# Side-chain replacements in an antibody Fv against diphthamide biosynthesis protein 3

The target is the eukaryotic diphthamide biosynthesis protein 3: MSYDEVEIEDMQWNEDLKAFTYSCPCGDLFQITLEELKAGEDIAHCPSCTLYISVIYDPADFQDTEPKPPDIVPPMEPPTAVA

The starting Fv, numbered sequentially along each chain, is: VH: DVQLQESGPSLVKPSQTLSLTCSVTGDDILNTALSWIRKFPGNRLEYMGYVVSEDLPNYNPSLKSRISITRDTSKNQYYLDLNSVTTEDTATYYCANIGHSYWGQGTLVTVSA VL: DIVLTQSPATLSVTPGNSVSLSCRASQSIGRFLHWYQQKSHESPRLLIKAASTRLSGIPSRFSGSGSGTDFTLSINSVETEDFGMYFCQQIYTTISTFGGGTKLEIK

A model of the two together, with the target as the first chain:
């Protein structure tokens, strides 16, 4: 069972990780990469503990298809999530 | 700088309840989640369980009928209760945050008649 | 249950030489593996998280590698303060498990 459900708009983009991040109670960050989002993943795992969160987003925003280029969420709210 | 400190009795008789406290100091992390780990003689480590919130206790299935992990956020304390102990519960008991970057010093609990 | 098998059980090394410690998981755990050092009368110290990420303050002679089922902790040019027990831990399942440890001792 996930620790929380988080809308992707409430997560912070990290350019070095190529991932959206969100604060974990362990002191680390839940992470879901752009590649994972393109693959349809909706779980952001913590690299330090066993907790995870469900990420709520529109899959169409990360579709990488020829007829319709995806809107990549990271350009909309960069670098405040990068330390 | 976060500090964790285990406290409680060092000797418990078989069939009794082992009760330990983990005190957290030096940080204002109010939503810190904490785990209990024990190390048996012979260097075997066992993850006992953790608590993140009142709604999400997670226990090792091997202990689940005997273990309780609780907390009092107003005191920055976490508690371990292990019921019906036997000599096989003799171990050094540690508390650690769930990311395992901060550990207490550990407390040896001997279960002996 | 995910079993972590560490080998060798004991590794004797002359300071200045390099070593590799193995941890093998009974099923794939991705990169969800931690490495710890524990010296006598001390608490475990987290060295490496998520297979390869060294924690702040850990000397660069420690490195981790691997994914899936096979993981390695490498120590380049072992120093005398490095002797002690080393444990791996999987954080893939809600209740994690630890390996049996490798004792690193002076030759």
């Amino acid at each position: 069972m996930s620790y929380d459900e988080v809308e992707i708009e409430d997560m912070q983009w990290n350019e070095d990780l190529k991932a959206f991040t969100y604060s974990c109670p362990c002191g680390d960050l839940f992470q879901i990469t752009l590649e994972e989002l393109k693959a349809g993943e909706d779980i952001a795992h913590c690299p330090s503990c066993t907790l995870y969160i469900s990420v709520i987003y529109d899959p169409a925003d990360f579709q990488d298809t020829e007829p319709k280029p995806p809107d990549i969420v990271p350009p909309m709210e960069p670098p405040t999530a990068v330390a | 700088d976060v500090q964790l400190q285990e406290s409680g009795p060092s000797l418990v008789k078989p069939s009794q309840t082992l009760s330990l406290t983990c005190s957290v100091t030096g940080d204002d992390i109010l939503n810190t989640a904490l785990s209990w780990i024990r190390k048996f003689p012979g260097n075997r480590l066992e993850y006992m369980g953790y608590v993140v919130s009142e709604d999400l206790p997670n226990y090792n299935p091997s202990l689940k009928s005997r273990i309780s992990i609780t907390r009092d956020t107003s005191k920055n304390q976490y508690y371990l209760d292990l019921n019906s102990v036997t000599t096989e519960d003799t171990a050094t008991y540690y508390c650690a945050n769930i990311g395992h970057s901060y550990w207490g010093q550990g407390t040896l609990v001997t279960v002996s008649a | 249950d995910i079993v972590l098998t560490q080998s060798p059980a004991t590794l004797s090394v002359t300071p200045g030489n390099s070593v590799s410690l193995s941890c093998r998981a009974s099923q794939s755990i991705g990169r969800f593996l931690h490495w710890y050092q524990q010296k006598s009368h001390e608490s475990p110290r987290l060295l490496i998280k998520a297979a390869s990420t060294r924690l702040s303050g850990i000397p660069s002679r420690f490195s981790g590698s691997g994914s899936g089922t096979d993981f390695t902790l490498s120590i380049n040019s072992v120093e005398t303060e490095d002797f002690g027990m080393y444990f791996c831990q999987q954080i893939y399942t809600t209740i994690s498990t630890f390996g049996g440890g490798t004792k690193l001792e002076i030759k």

All structures, and all verdicts on whether a replacement helps, harms or preserves binding, are computed rather than measured.

Round 1. VH Gly99Pro, in CDR-H3, ranks worse than the starting design, which remains the incumbent. The glycine lies at the edge of contact with target Cys26, Ser48 and Cys49. The variant yields no reliable model of the complex, but proline's ring may restrict the backbone in a way this loop cannot accommodate.

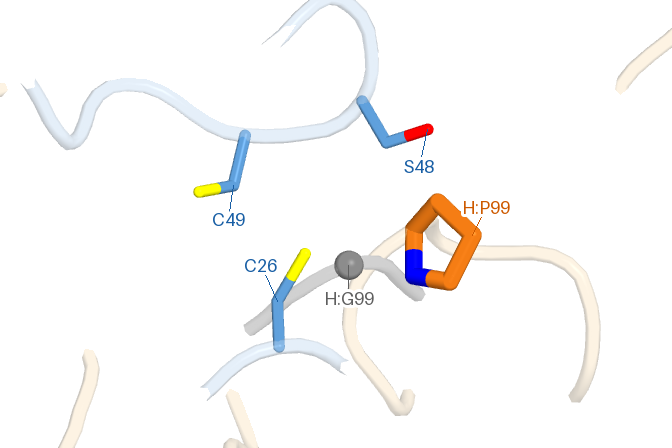
VH Gly99Pro beside target Cys26, Ser48 and Cys49, with the old residue gray, the new one orange and the target blue. In every panel, a dashed line is a polar contact in that particular model; the text follows the consensus of the predictions, so the two can differ.

Round 2. VL Ile91Ser, in CDR-L3, underperforms in silico. Isoleucine rests against target Ser48, Cys49 and Thr50, whereas the serine variant cannot be placed with confidence. A small polar side chain probably leaves this stretch of loop poorly covered.

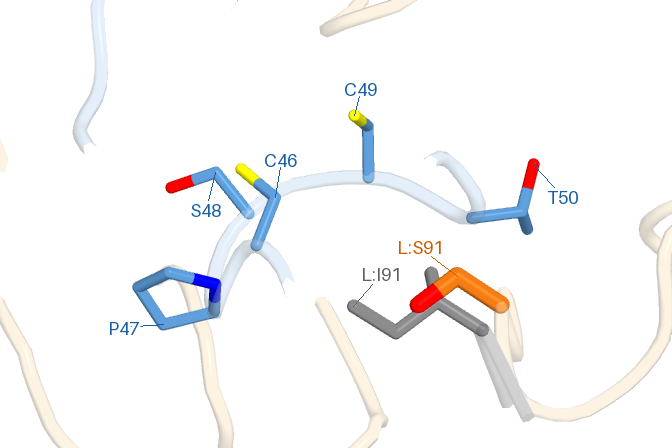
VL Ile91Ser with the target loop from Cys46 to Thr50.

Round 3. With VH Ile98Thr, in CDR-H3, the design ranks worse. Isoleucine meets a nonpolar patch formed by target Cys26, Cys49 and Leu51. Threonine keeps the branched shape but is shorter and carries a hydroxyl, a plausible mismatch, although the variant's binding mode is uncertain.

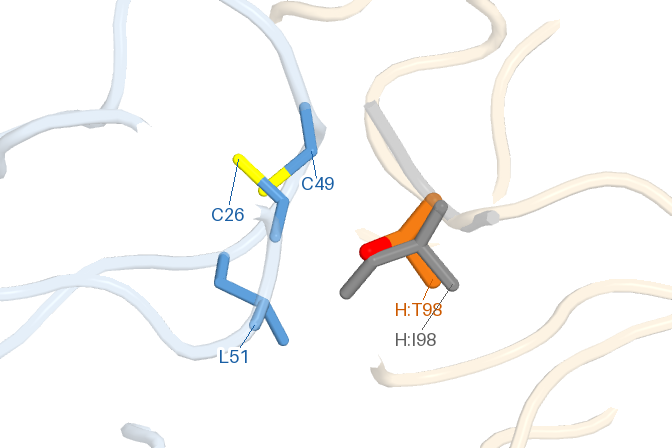
VH Ile98Thr near target Cys26, Cys49 and Leu51.

Round 4. VL Ala50Tyr, in CDR-L2, ranks below the incumbent. The alanine methyl group sits against target Pro47. No dependable arrangement emerges for tyrosine, so crowding by its much larger ring is only an inference.

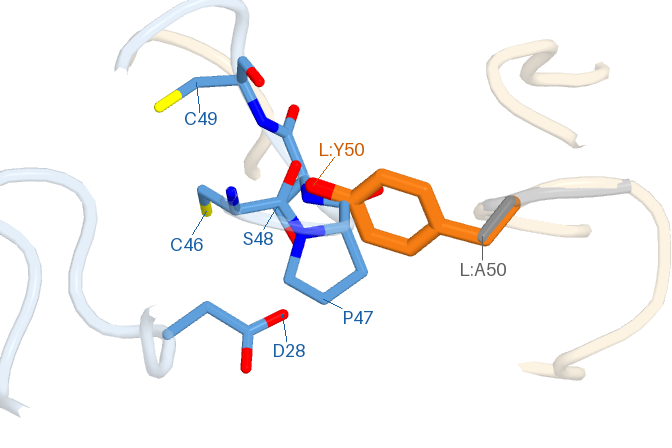
VL Ala50Tyr, laid onto the earlier design's pose, with target Asp28 and Cys46 to Cys49.

Round 5. VH Asn97Asp, in CDR-H3, ranks level with the incumbent and is not kept. Asparagine only grazes target Cys26, and aspartate has no consistent partner. The Fv shifts on the target, but the added charge brings no evident benefit.

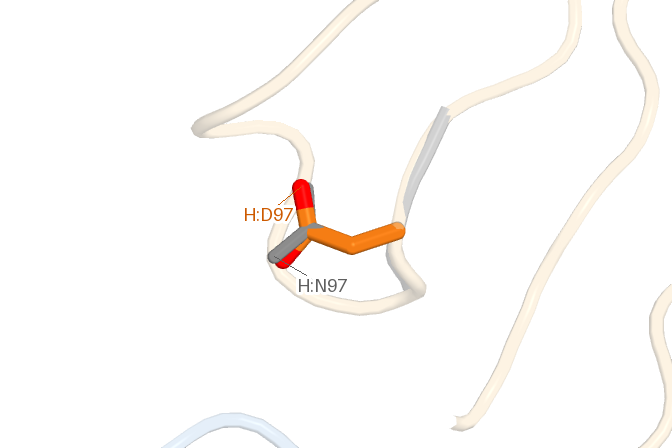
VH Asn97Asp, with the old binder laid onto the new pose and no target residue near enough to draw.

Round 6. VL Thr94Tyr, in CDR-L3, outperforms the starting design in silico and becomes the incumbent. Threonine offers only a main-chain hydrogen bond to target Thr50. Tyrosine keeps that bond, lies against target Met1 and Tyr52, and hydrogen-bonds to the Met1 backbone, so its longer reach seems to recruit the target's N-terminus. Elsewhere, VL Arg31 gains a hydrogen bond to target Gln31, and VL Phe32 gains contact with target Cys46 and Pro47.

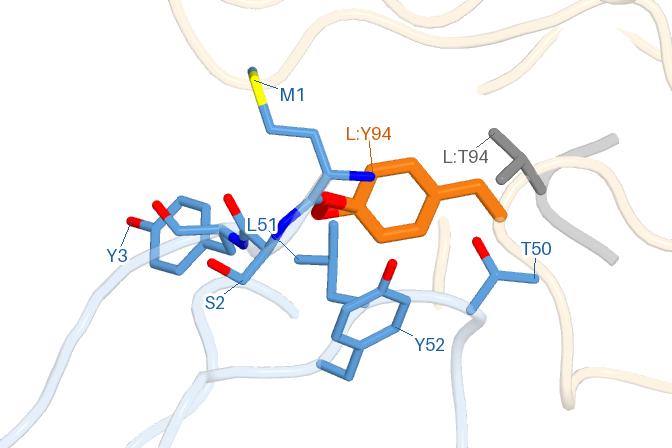
VL Thr94Tyr among target Met1 to Tyr3 and Thr50 to Tyr52.

Round 7. VH Asn58Phe, in CDR-H2, ranks better and is carried forward. Asparagine has no steady contact, while the phenyl ring reaches target Tyr3 and Leu51. VL Tyr94 now touches both as well and hydrogen-bonds to the target Tyr52 backbone. The two rings appear to build a hydrophobic cluster that outweighs the loss of contact between VH Ile98 and target Leu51.

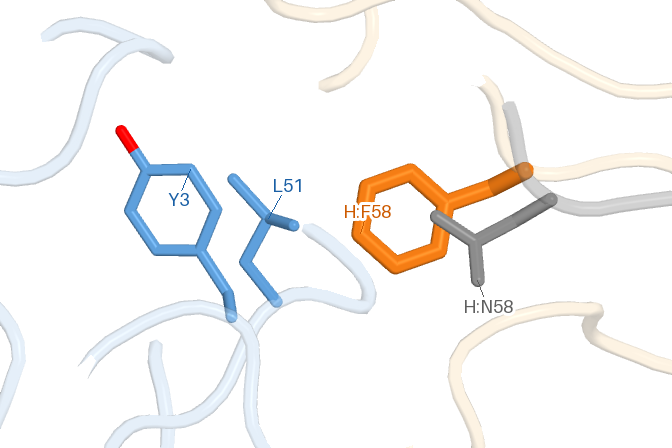
VH Asn58Phe next to target Tyr3 and Leu51.

Round 8. VL Arg31Met, in CDR-L1, leaves the ranking essentially unchanged, and arginine stays. Methionine gives up the hydrogen bond to target Gln31 and finds no lasting substitute. That bond evidently adds little to predicted binding, as is common where water can replace a partner.

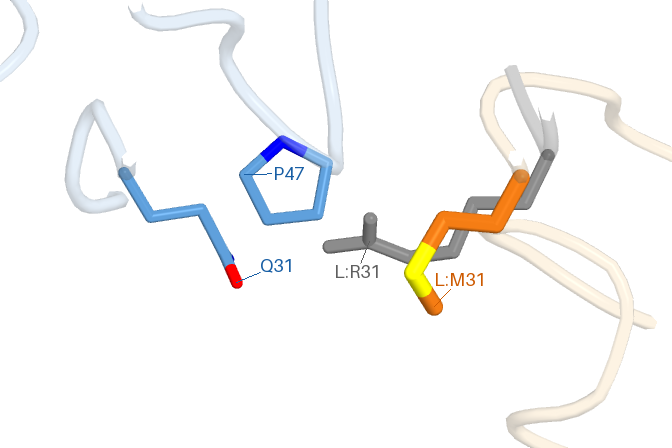
VL Arg31Met with target Gln31 and Pro47.

Round 9. VH Gly99Ser outperforms the incumbent in silico and succeeds it. Where glycine only brushes the target, serine settles against Cys26 and Ser48, although VH His100 loses a hydrogen bond to the target Ser48 backbone. Taken with round 1, this suggests room for a small side chain that leaves the backbone freer than proline does.

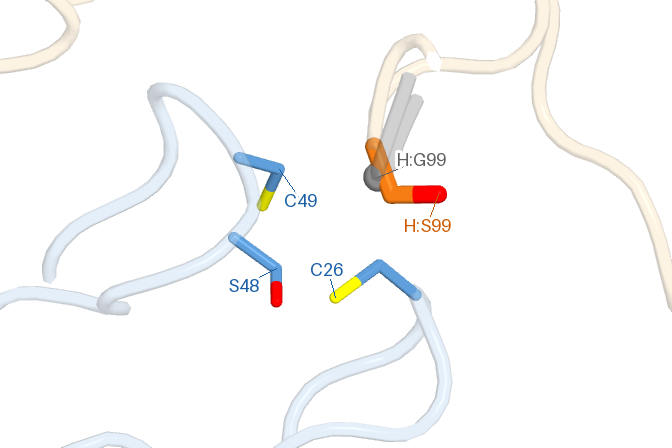
VH Gly99Ser beside target Cys26, Ser48 and Cys49.

Round 10. VL Tyr94Phe ranks about the same, so tyrosine is retained. In the incumbent, tyrosine contacts target Ser2, Tyr3, Leu51 and Tyr52 and hydrogen-bonds to the backbones of Tyr3 and Tyr52. Phenylalanine loses those bonds but keeps the packing and the main-chain bond to target Thr50, and also touches Met1. The ring therefore seems to matter more than the hydroxyl.

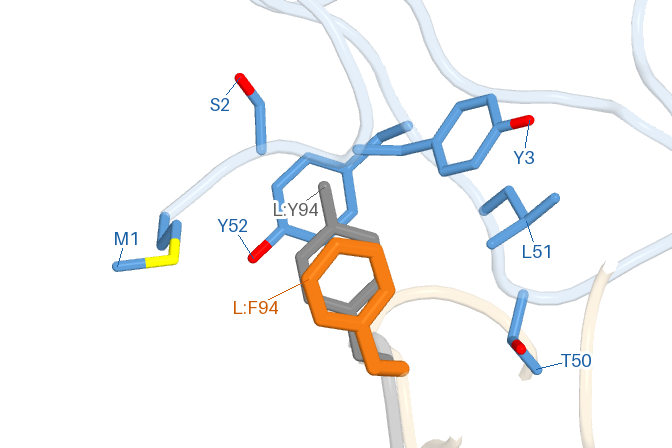
VL Tyr94Phe among target Met1 to Tyr3 and Thr50 to Tyr52.

Round 11. VL Phe32Tyr, in CDR-L1, ranks better and gives the new incumbent. Both rings lie against target His45, Cys46 and Pro47, and the added hydroxyl has no identified partner. The contacts do not explain the gain.

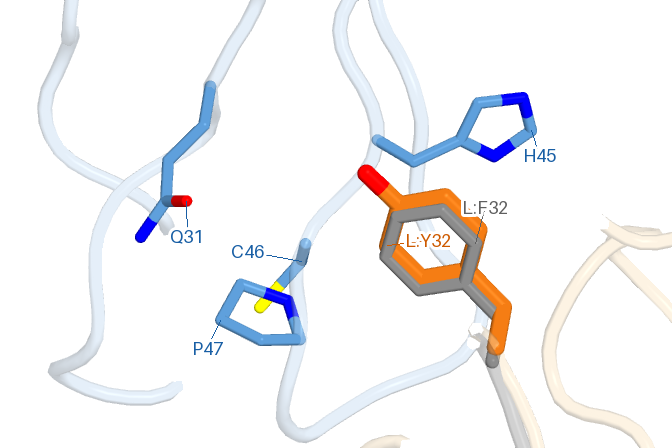
VL Phe32Tyr with target Gln31, His45, Cys46 and Pro47.

Round 12. VH Leu56Asn, in CDR-H2, underperforms by a wide margin in silico. Leucine presses against target Tyr3, which asparagine scarcely reaches, and VH Phe58 loses its contact with that residue too. A new contact between VL Tyr94 and target Thr50 does not compensate. Leucine's nonpolar surface probably helps hold target Tyr3 in the cluster.

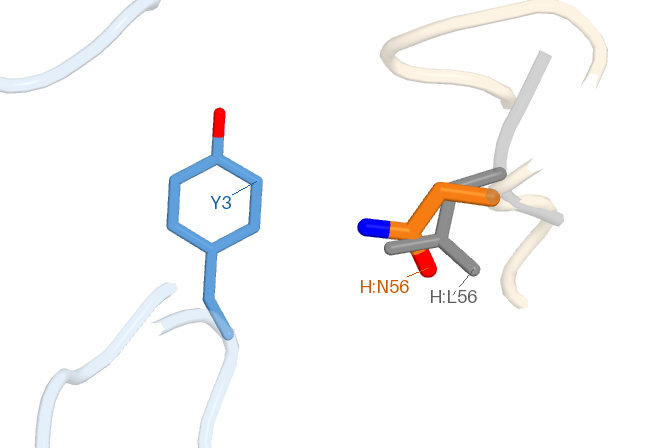
VH Leu56Asn beside target Tyr3.

Round 13. VL Tyr94Leu ranks far worse. Leucine touches target Met1, Leu51 and Tyr52 and preserves the main-chain bond to Thr50, but loses Ser2, Tyr3 and the other hydrogen bonds. VH Phe58 also parts from target Tyr3. Since phenylalanine tolerates losing the same bonds, the missing ring is the likelier cause.

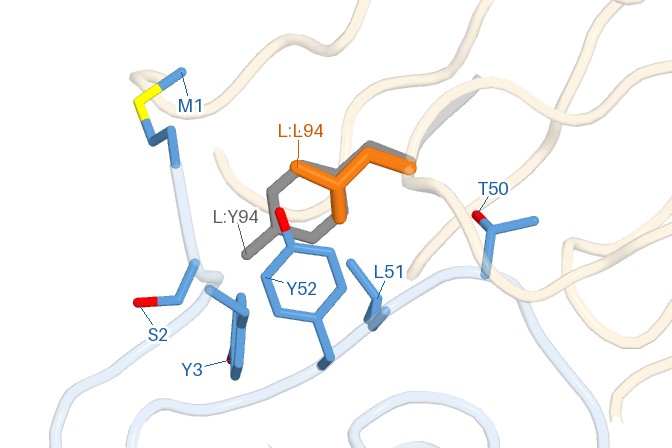
VL Tyr94Leu among target Met1 to Tyr3 and Thr50 to Tyr52.

Round 14. With VH Pro57Ile, in CDR-H2, the design ranks worse. Neither residue contacts the target consistently, yet VH Val52 and Phe58 both lose target Tyr3. Proline may act indirectly, shaping the loop that presents these side chains.

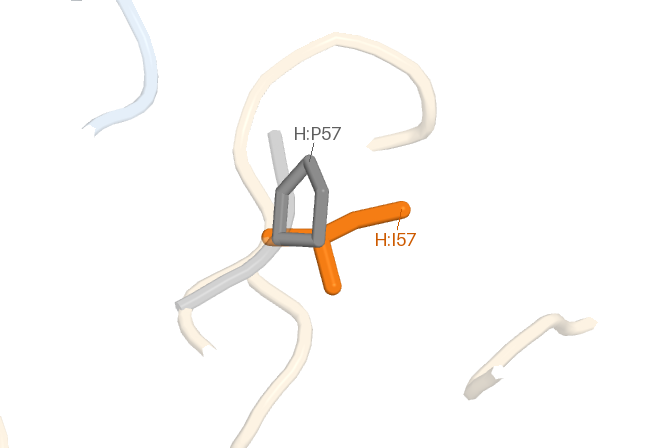
VH Pro57Ile, with the old binder laid onto the new pose and no target residue near enough to draw.

Round 15. VL Tyr94Ile underperforms heavily in silico. Isoleucine retains target Leu51, Tyr52 and the main-chain bond to Thr50, but no longer engages Ser2 or Tyr3, and VH Phe58 again loses target Tyr3. As with leucine, hydrophobicity alone appears insufficient without the reach and flat face of a ring.

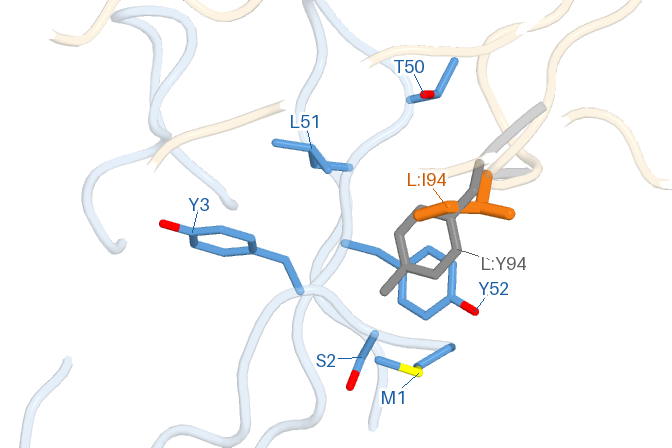
VL Tyr94Ile among target Met1 to Tyr3 and Thr50 to Tyr52.

The best design is the incumbent from round 11, carrying VH Asn58Phe/Gly99Ser and VL Phe32Tyr/Thr94Tyr. It ranks far better than the start, and its interface is predicted with confidence. Its sequence is: VH: DVQLQESGPSLVKPSQTLSLTCSVTGDDILNTALSWIRKFPGNRLEYMGYVVSEDLPFYNPSLKSRISITRDTSKNQYYLDLNSVTTEDTATYYCANISHSYWGQGTLVTVSA VL: DIVLTQSPATLSVTPGNSVSLSCRASQSIGRYLHWYQQKSHESPRLLIKAASTRLSGIPSRFSGSGSGTDFTLSINSVETEDFGMYFCQQIYTYISTFGGGTKLEIK

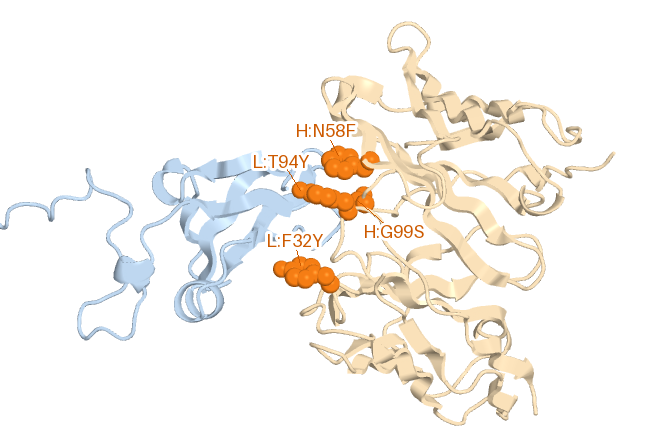
The final complex, with the target pale blue, the Fv pale orange and the side chains that differ from the start as orange spheres.

The predictions favor a binder that covers two neighboring patches. Around target Tyr3, Leu51 and Tyr52, they favor an aromatic ring at VL 94, either tyrosine or phenylalanine, together with phenylalanine at VH 58, leucine at VH 56 and proline at VH 57. Around target Cys26 and His45 to Thr50, they favor isoleucine at VH 98 and VL 91, small residues at VH 99 (serine) and VL 50 (alanine), and tyrosine at VL 32. The model also shows VL Lys49 forming a salt bridge with target Asp28, and VL His34 and Lys49 hydrogen-bonding to target Ser48, though neither position is tested.

The predictions disfavor smaller or polar substitutes for the nonpolar contacts, an aliphatic residue at VL 94, a bulky ring at VL 50 and proline at VH 99. Above all, they favor keeping target Tyr3 enclosed: every replacement that separates it from VH Phe58 ranks worse, whereas the side-chain hydrogen bonds of VL Arg31 and Tyr94 can each be given up at little predicted cost.